# Fitting an antibody to a helical face of VapC

How can one binder suit both oily and charged side chains lying close together? That is the problem at this site on the ribonuclease VapC. Covering nonpolar surface is generally favorable, but covering a charge strips away its water, a cost that a polar partner must repay.

Every structure here, and every gain, loss or tie, is estimated by computation rather than measured.

Target: MYLVDTNVFLEILLDQENADNAERFLRETPPSELAVSDFSVYSIGIILFKQKKHGVFREFVEDVLLRGGLSLLRLTPFDFESLVEASRKFHLDFDDAYQYTLARKYGLRIVSYDLDFDATDICRVTPLQAMR

Starting antibody Fv: VH: QVQLTESGPGLVAPSQSLSITCTVSGFYFKFAAIHWVRQPPGKGLEWLVVIRSDGDTSYNSALKSRLSISKDNSKSQVFLKMNSLQTDDTAMYYCARGKSMSYWGQGTTLTVSS VL: DIELTQSPATLSVTPGDSVSLSCRASQSVSKKLHWYQQKSHESPRLLIKYASTLESGIPSRFSGSGSGTDFTLSINSVETEDFGMYFCQQSESDPSTFGGGTKLEIK

In silico complex, binder last:
Amino acid sequence: MYLVDTNVFLEILLDQENADNAERFLRETPPSELAVSDFSVYSIGIILFKQKKHGVFREFVEDVLLRGGLSLLRLTPFDFESLVEASRKFHLDFDDAYQYTLARKYGLRIVSYDLDFDATDICRVTPLQAMR
Amino acid sequence: QVQLTESGPGLVAPSQSLSITCTVSGFYFKFAAIHWVRQPPGKGLEWLVVIRSDGDTSYNSALKSRLSISKDNSKSQVFLKMNSLQTDDTAMYYCARGKSMSYWGQGTTLTVSS
Amino acid sequence: DIELTQSPATLSVTPGDSVSLSCRASQSVSKKLHWYQQKSHESPRLLIKYASTLESGIPSRFSGSGSGTDFTLSINSVETEDFGMYFCQQSESDPSTFGGGTKLEIK
């Protein structure tokens, strides 16, 4: 089961170089094997609203959250000490520490283009690697 | 299974307008860049227009005054309109999806003849 | 508009030969140059994206190289299924443009 990092969705939503591979990964992976964090949803919202791409955000909510069947996961206040410890141990920013802590809590693998996860004990994969 | 399907009138008289539809199915996201590309019989590929996920459009410079593109995300459809058709607009018309056009329809033939 | 010039126009080869097809841009397109194959009566098929990235499902005998204005598509040991038309396309500058094509045919 995979936690899909923010940048994988942004590749598609912002029509970046890896958009087609990222879309294919989401399409070819059973929804029961995919999760997204509440933090990723809010980060995507902030980025898209800043770029005045409200319509793209609406489509993301419809396609991923409402129709897509992915699990939407979150941390609770009881998890934040673990988040702080992960940030210090692996030199992660808040964003990456949140995703790491969530993945550890639920026993998830991380799908991401962010190399910062390679400093951790979680083995990250890209969308292309996950399809192998 | 992902699929793009073009549908159009087949035969149109000169000076009339073309309206063709690209129907997209099987993709996880409804939004993506959709391009129209045409190919006259025995000739190369000519890029016509793109509509991007955010609705941004860009047109072939020589054809811009005769082209329009629109989409309906709820139906997963993209519409190409071309006005003032001439016989040299006779071609196969393709829609293609993605920034690098990874997925193509099978095309629909347009013949402009009186 | 950015003009793409493909050469040669026709390339006659025997299966098993290795070949290179050229695409030259009238101004820099960075790495936003893509290669397509089109067989008779078929839609184009993407082979190489962003100058050198092999599309999923494309045989490894295909490769691409180049940046800026000069690009090459290489086919190592041509197979009978490889004969057809090859087009380059740039996505750096709107409007996007295609090259005139190279026909790969059996000798």

The prefixes H: and L: mark the antibody's heavy and light chains, and target residues have none. Numbering runs sequentially along each chain, not by an antibody convention. Each step modifies the working design, the best one so far.

## 1. H:F31W and L:Y50F

What happens if a CDR-H1 ring grows and a CDR-L2 ring loses its hydroxyl?

Prediction: The variant scores far below the starting design, which stays.

Originally, H:F31 rests against L13, V56 and E59, and L:Y50 against E17. The altered antibody cannot be placed reliably, so there are no new contacts to explain the loss.

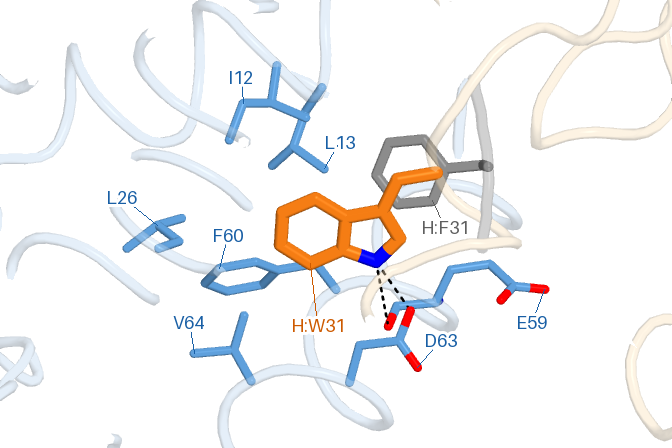
H:F31W near target L13, E59 and V64, with the old side chain gray, the new one orange and target residues blue. Only one of the repeated predictions is pictured each time, with dashes for its possible hydrogen bonds; the discussion ignores those that don't recur across predictions.

## 2. H:G98R and H:Y103E

How does CDR-H3 fare with one new charge of each sign?

Prediction: Computed binding is improved, and both changes are kept.

Where glycine only grazes D20, H:R98 forms salt bridges with D15, D20 and E23 and lies against A19. H:R97 also gains a bridge to E23. Meanwhile, H:E103 gives up tyrosine's hydrogen bond to R27 and sits near the like-charged D20. The new bridges plausibly outweigh those costs, though neither change is tested alone.

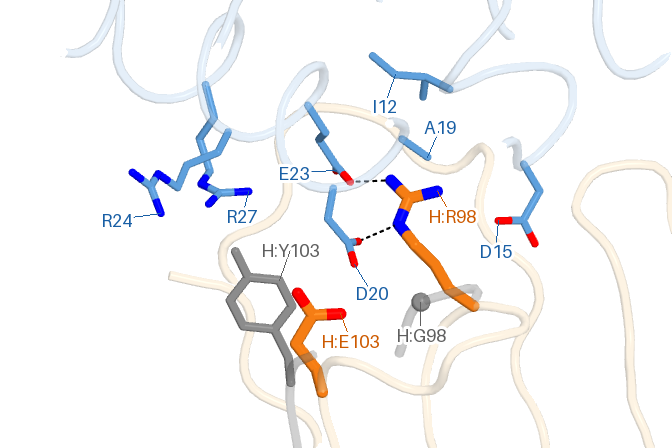
H:G98R and H:Y103E with target D15, D20, E23 and R27.

## 3. H:K30T and H:S53R

Suppose CDR-H1 loses a positive charge and CDR-H2 gains one. What follows?

Prediction: Modelled binding is reduced, so the working design stands.

H:T30 removes lysine's charge from beside R67 and hydrogen-bonds to D63. H:R53 reaches the backbone of I12 and L13, whereas serine only brushes V56 and E59. These contacts look helpful and do not explain the decline.

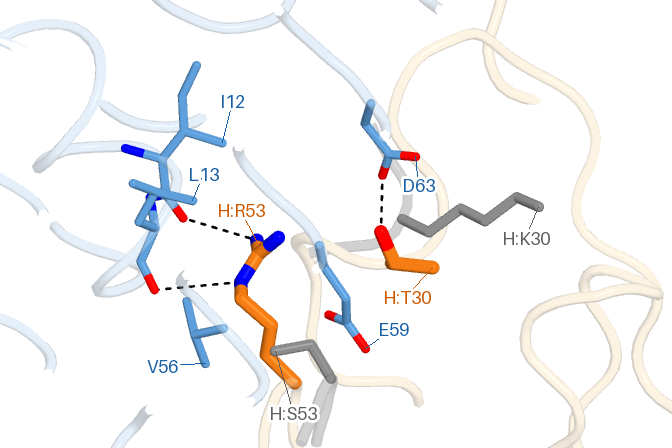
H:S53R and H:K30T beside target I12, L13, E59 and D63.

## 4. H:F29Y and H:K30L

What if one CDR-H1 residue becomes more polar and its neighbor less so?

Prediction: This pair scores below the working design and is dropped.

H:F29 touches I12 and V64. Tyrosine keeps V64 but leaves I12 and hydrogen-bonds to the L26 backbone. H:L30 trades a charge near R67 for contact with I12, L13 and E59. H:Y28 loses L26, suggesting that the loop rearranges at some cost.

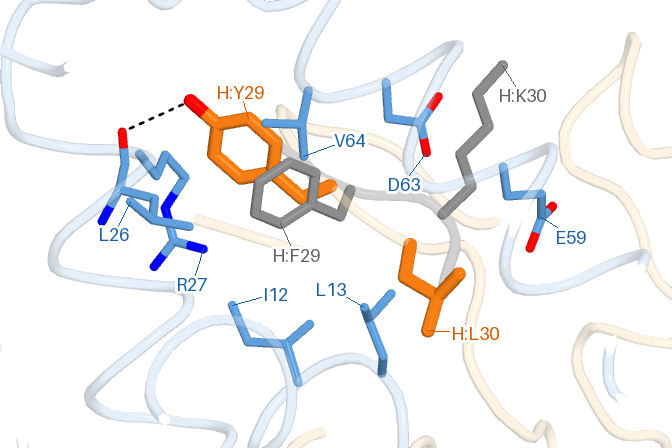
H:F29Y and H:K30L among target I12, L13, L26 and V64.

## 5. H:G26W and L:Y50R

What comes of adding bulk to CDR-H1 and a positive charge to CDR-L2?

Prediction: The antibody is expected to bind more weakly, and neither change is kept.

H:W26 lies against E23 and R27 and hydrogen-bonds to E23, where glycine makes little contact. However, L:R50 scarcely reaches tyrosine's partner E17, and H:S102 loses its hydrogen bond to D20. Placing opposite charges nearby does not guarantee a salt bridge.

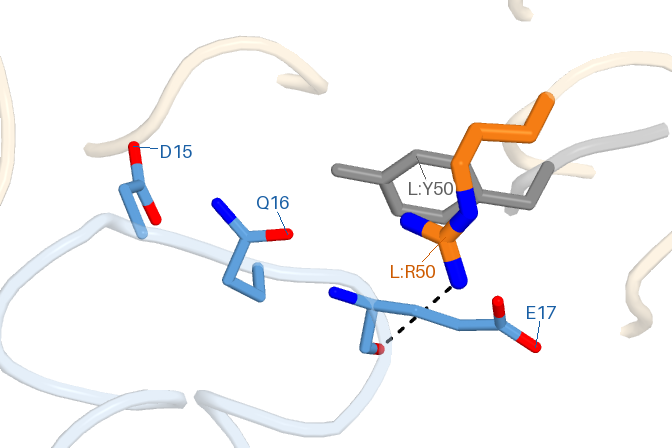
L:Y50R by target D15, Q16 and E17.

## 6. H:K30N and H:R98A

What if two positive side chains, in CDR-H1 and CDR-H3, become neutral?

Prediction: Computed binding is greatly reduced, and the working design remains.

No dependable model of the complex emerges. H:K30 previously sits near a like charge, while H:R98 bridges three acids. Losing arginine is thus the likelier cause, although the pairing prevents proof.

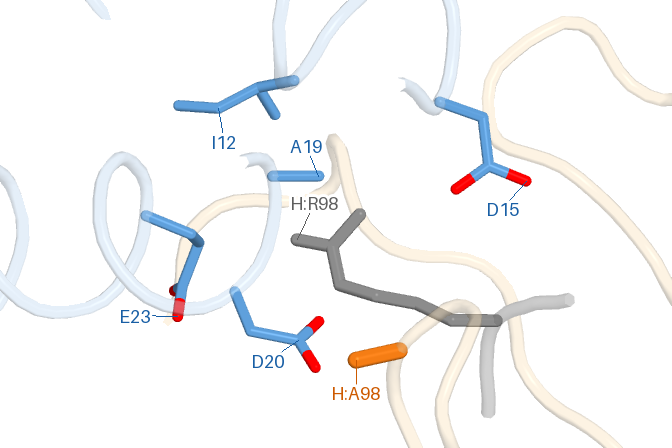
H:R98A facing target D15, D20 and E23.

## 7. H:F31N and L:Y50Q

How do amides compare with rings in CDR-H1 and CDR-L2?

Prediction: Modelled binding is essentially unchanged, so the working design keeps its rings.

H:F31 contacts I12, L13, E59, F60, D63 and V64. Asparagine instead hydrogen-bonds to E59 through its side chain and backbone. L:Q50 maintains contact with E17, and H:D54 gains a salt bridge to K53. Polar gains may offset the lost packing.

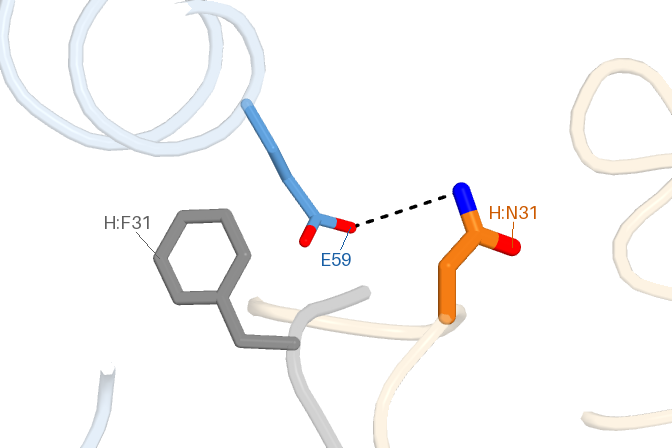
H:F31N at target E59, with the old binder superimposed on the new pose.

## 8. H:G26N and H:S100T

What does modest enlargement do in CDR-H1 and CDR-H3?

Prediction: The result scores below the working design and is set aside.

Like glycine, H:N26 only skims R27, and H:T100 loses serine's faint contact with D20. Neither larger side chain finds a partner, but H:Y28 and H:F29 gain backbone hydrogen bonds to E23, so the cause is unclear.

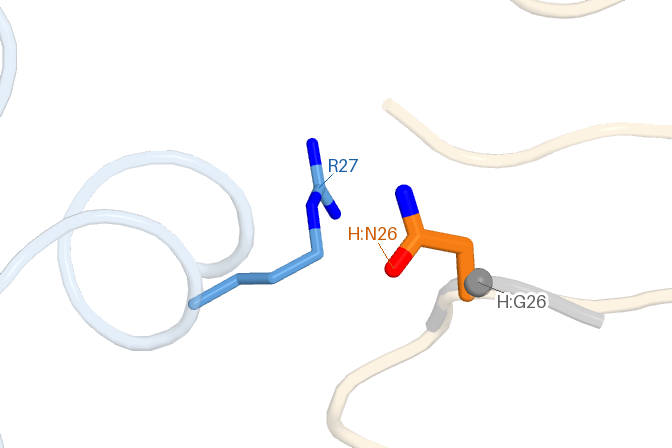
H:G26N next to target R27.

## 9. H:Y28W and L:S96V

What about a larger ring in CDR-H1 and a nonpolar residue in CDR-L3?

Prediction: The variant is expected to bind much more tightly and becomes the working design.

H:W28 retains tyrosine's contacts with L26 and R27 but loses its hydrogen bond to the G68 backbone. It adds packing against E23 and V64, and its own backbone hydrogen-bonds to E23. Nearby, H:R97 gains a bridge to D20 as H:R98 loses D15. Neither L:S96 nor L:V96 steadily touches the target, so the broader ring probably matters more, though an indirect light-chain effect is possible.

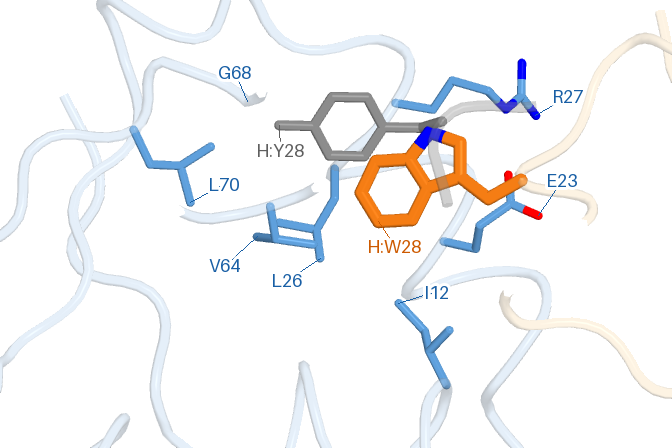
H:Y28W amid target E23, L26, R27 and V64.

## 10. H:F31I and H:S102A

What if a branched side chain replaces a CDR-H1 ring while CDR-H3 sheds a hydroxyl?

Prediction: Computed binding is sharply reduced, and both changes are discarded.

Of phenylalanine's partners I12, L13, E59, F60 and V64, isoleucine holds only L13. Unlike asparagine, it offers no hydrogen bonds in exchange. Alanine also removes the H:S102 hydrogen bond to D20, so either loss could contribute.

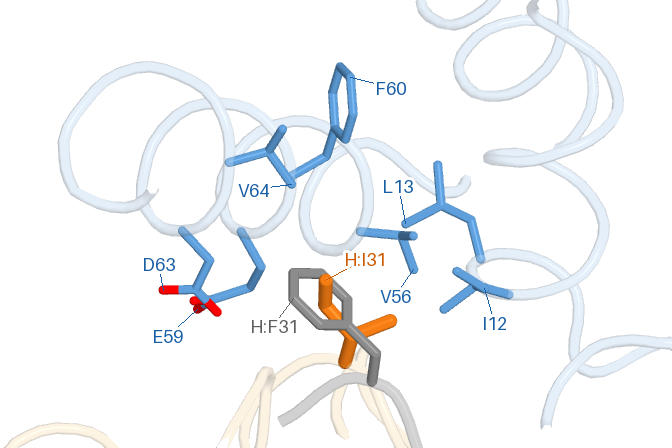
H:F31I with target I12, L13, E59, F60 and V64.

## 11. H:A32V and H:R97Y

How does the site respond to a larger CDR-H1 residue and a CDR-H3 ring in place of a charge?

Prediction: The pair scores above the working design and is carried forward.

H:R97's bridges to D20 and E23 give way to a tyrosine that rests on E23 and hydrogen-bonds to it. L:K49 now bridges D20, so both acids have replacement partners, which may make the exchange affordable. H:V32 just reaches E23, where alanine has no steady contact, and H:F27 settles against D63 and V64.

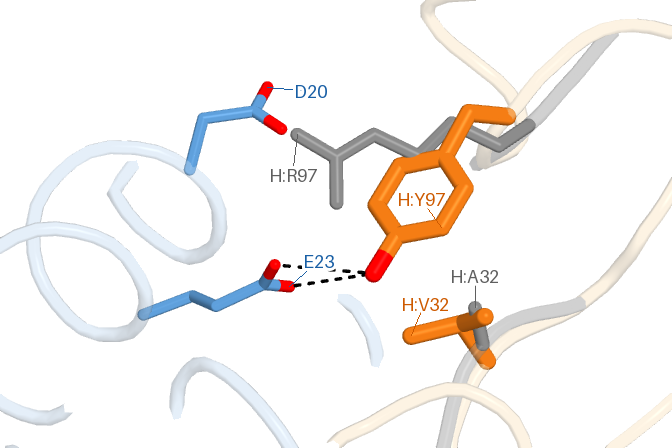
H:R97Y and H:A32V near target D20 and E23.

## 12. H:F27I and H:R98K

What if shapes change while CDR-H1 stays nonpolar and CDR-H3 stays positive?

Prediction: This variant scores far below the working design and goes no further.

Beforehand, H:F27 covers D63 and V64, and H:R98 bridges D20 and E23. Afterward, the antibody's placement is uncertain. Lysine may not span two acids as arginine's broad guanidinium group does, but the missing ring could also be responsible.

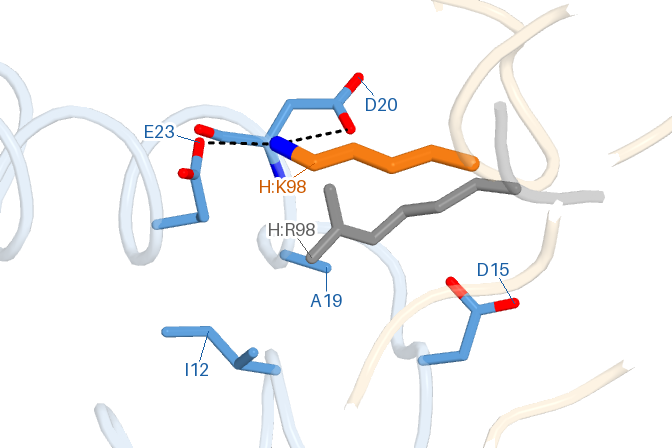
H:R98K opposite target A19, D20 and E23.

## 13. H:D54E and L:Y50S

What follows from a longer acid in CDR-H2 and a smaller residue in CDR-L2?

Prediction: Modelled binding is greatly reduced, leaving the working design in place.

Aspartate hardly meets the target, whereas H:E54 contacts K53 and hydrogen-bonds to the G55 and V56 backbone. L:S50 replaces packing on E17 with a hydrogen bond. Elsewhere, H:F27 shifts from D63 and V64 to E23, L26 and R27, and H:W28 loses E23. The new bonds may come at the expense of the overall fit.

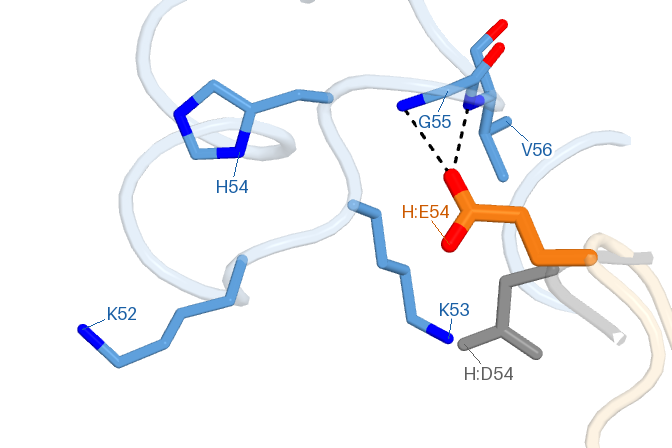
H:D54E alongside target K53, G55 and V56.

## 14. H:S53P and L:Y50D

What do a proline in CDR-H2 and an acid in CDR-L2 bring?

Prediction: The antibody is expected to bind far more weakly, and the pair is not adopted.

Proline, like serine, makes only glancing contact with V56. L:D50 still touches E17 but now sets acid against acid, and L:T53 loses its hydrogen bond to E17. Repulsion is a reasonable inference, though proline may also strain its loop.

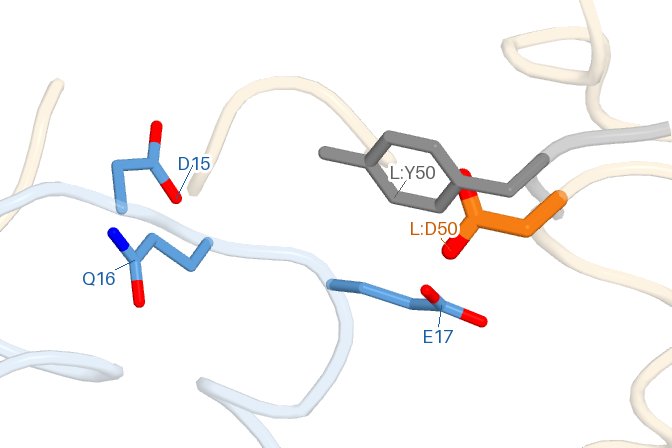
L:Y50D beside target D15, Q16 and E17.

## What does this target want?

The best design is the one from step 11, which scores far above the start and has a confidently modelled interface. It carries H:Y28W, H:A32V, H:R97Y, H:G98R, H:Y103E and L:S96V.

Final sequence: VH: QVQLTESGPGLVAPSQSLSITCTVSGFWFKFVAIHWVRQPPGKGLEWLVVIRSDGDTSYNSALKSRLSISKDNSKSQVFLKMNSLQTDDTAMYYCAYRKSMSEWGQGTTLTVSS VL: DIELTQSPATLSVTPGDSVSLSCRASQSVSKKLHWYQQKSHESPRLLIKYASTLESGIPSRFSGSGSGTDFTLSINSVETEDFGMYFCQQSESDPVTFGGGTKLEIK

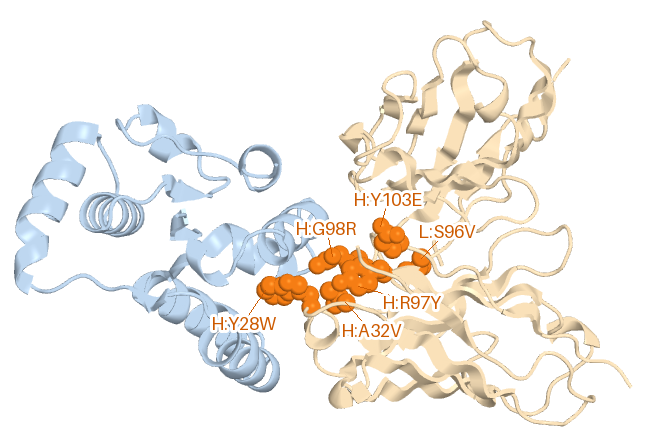
The final complex, with VapC pale blue, the antibody pale orange and side chains that differ from the start as orange spheres.

Because the changes come in pairs, preferences at single positions are inferences. For the nonpolar surface, the predictions favor CDR-H1 rings: H:F27 against D63 and V64, H:W28 against I12, L26 and V64, and H:F31 against L13, V56 and F60. An asparagine that hydrogen-bonds to E59 appears to be a tolerable substitute for H:F31.

For the acids D20 and E23, they favor arginine at H:98, supported by L:K49 and the hydrogen-bond donors H:Y97 and H:S102. Beside E17, they favor a sizable, neutral, polar side chain at L:50, either tyrosine or glutamine.

The predictions disfavor designs that replace H:R98, put tryptophan or isoleucine at H:31, or set an acid against E17. They also caution against judging a change by its new contacts alone, since several lower-scoring variants add hydrogen bonds while losing packing elsewhere.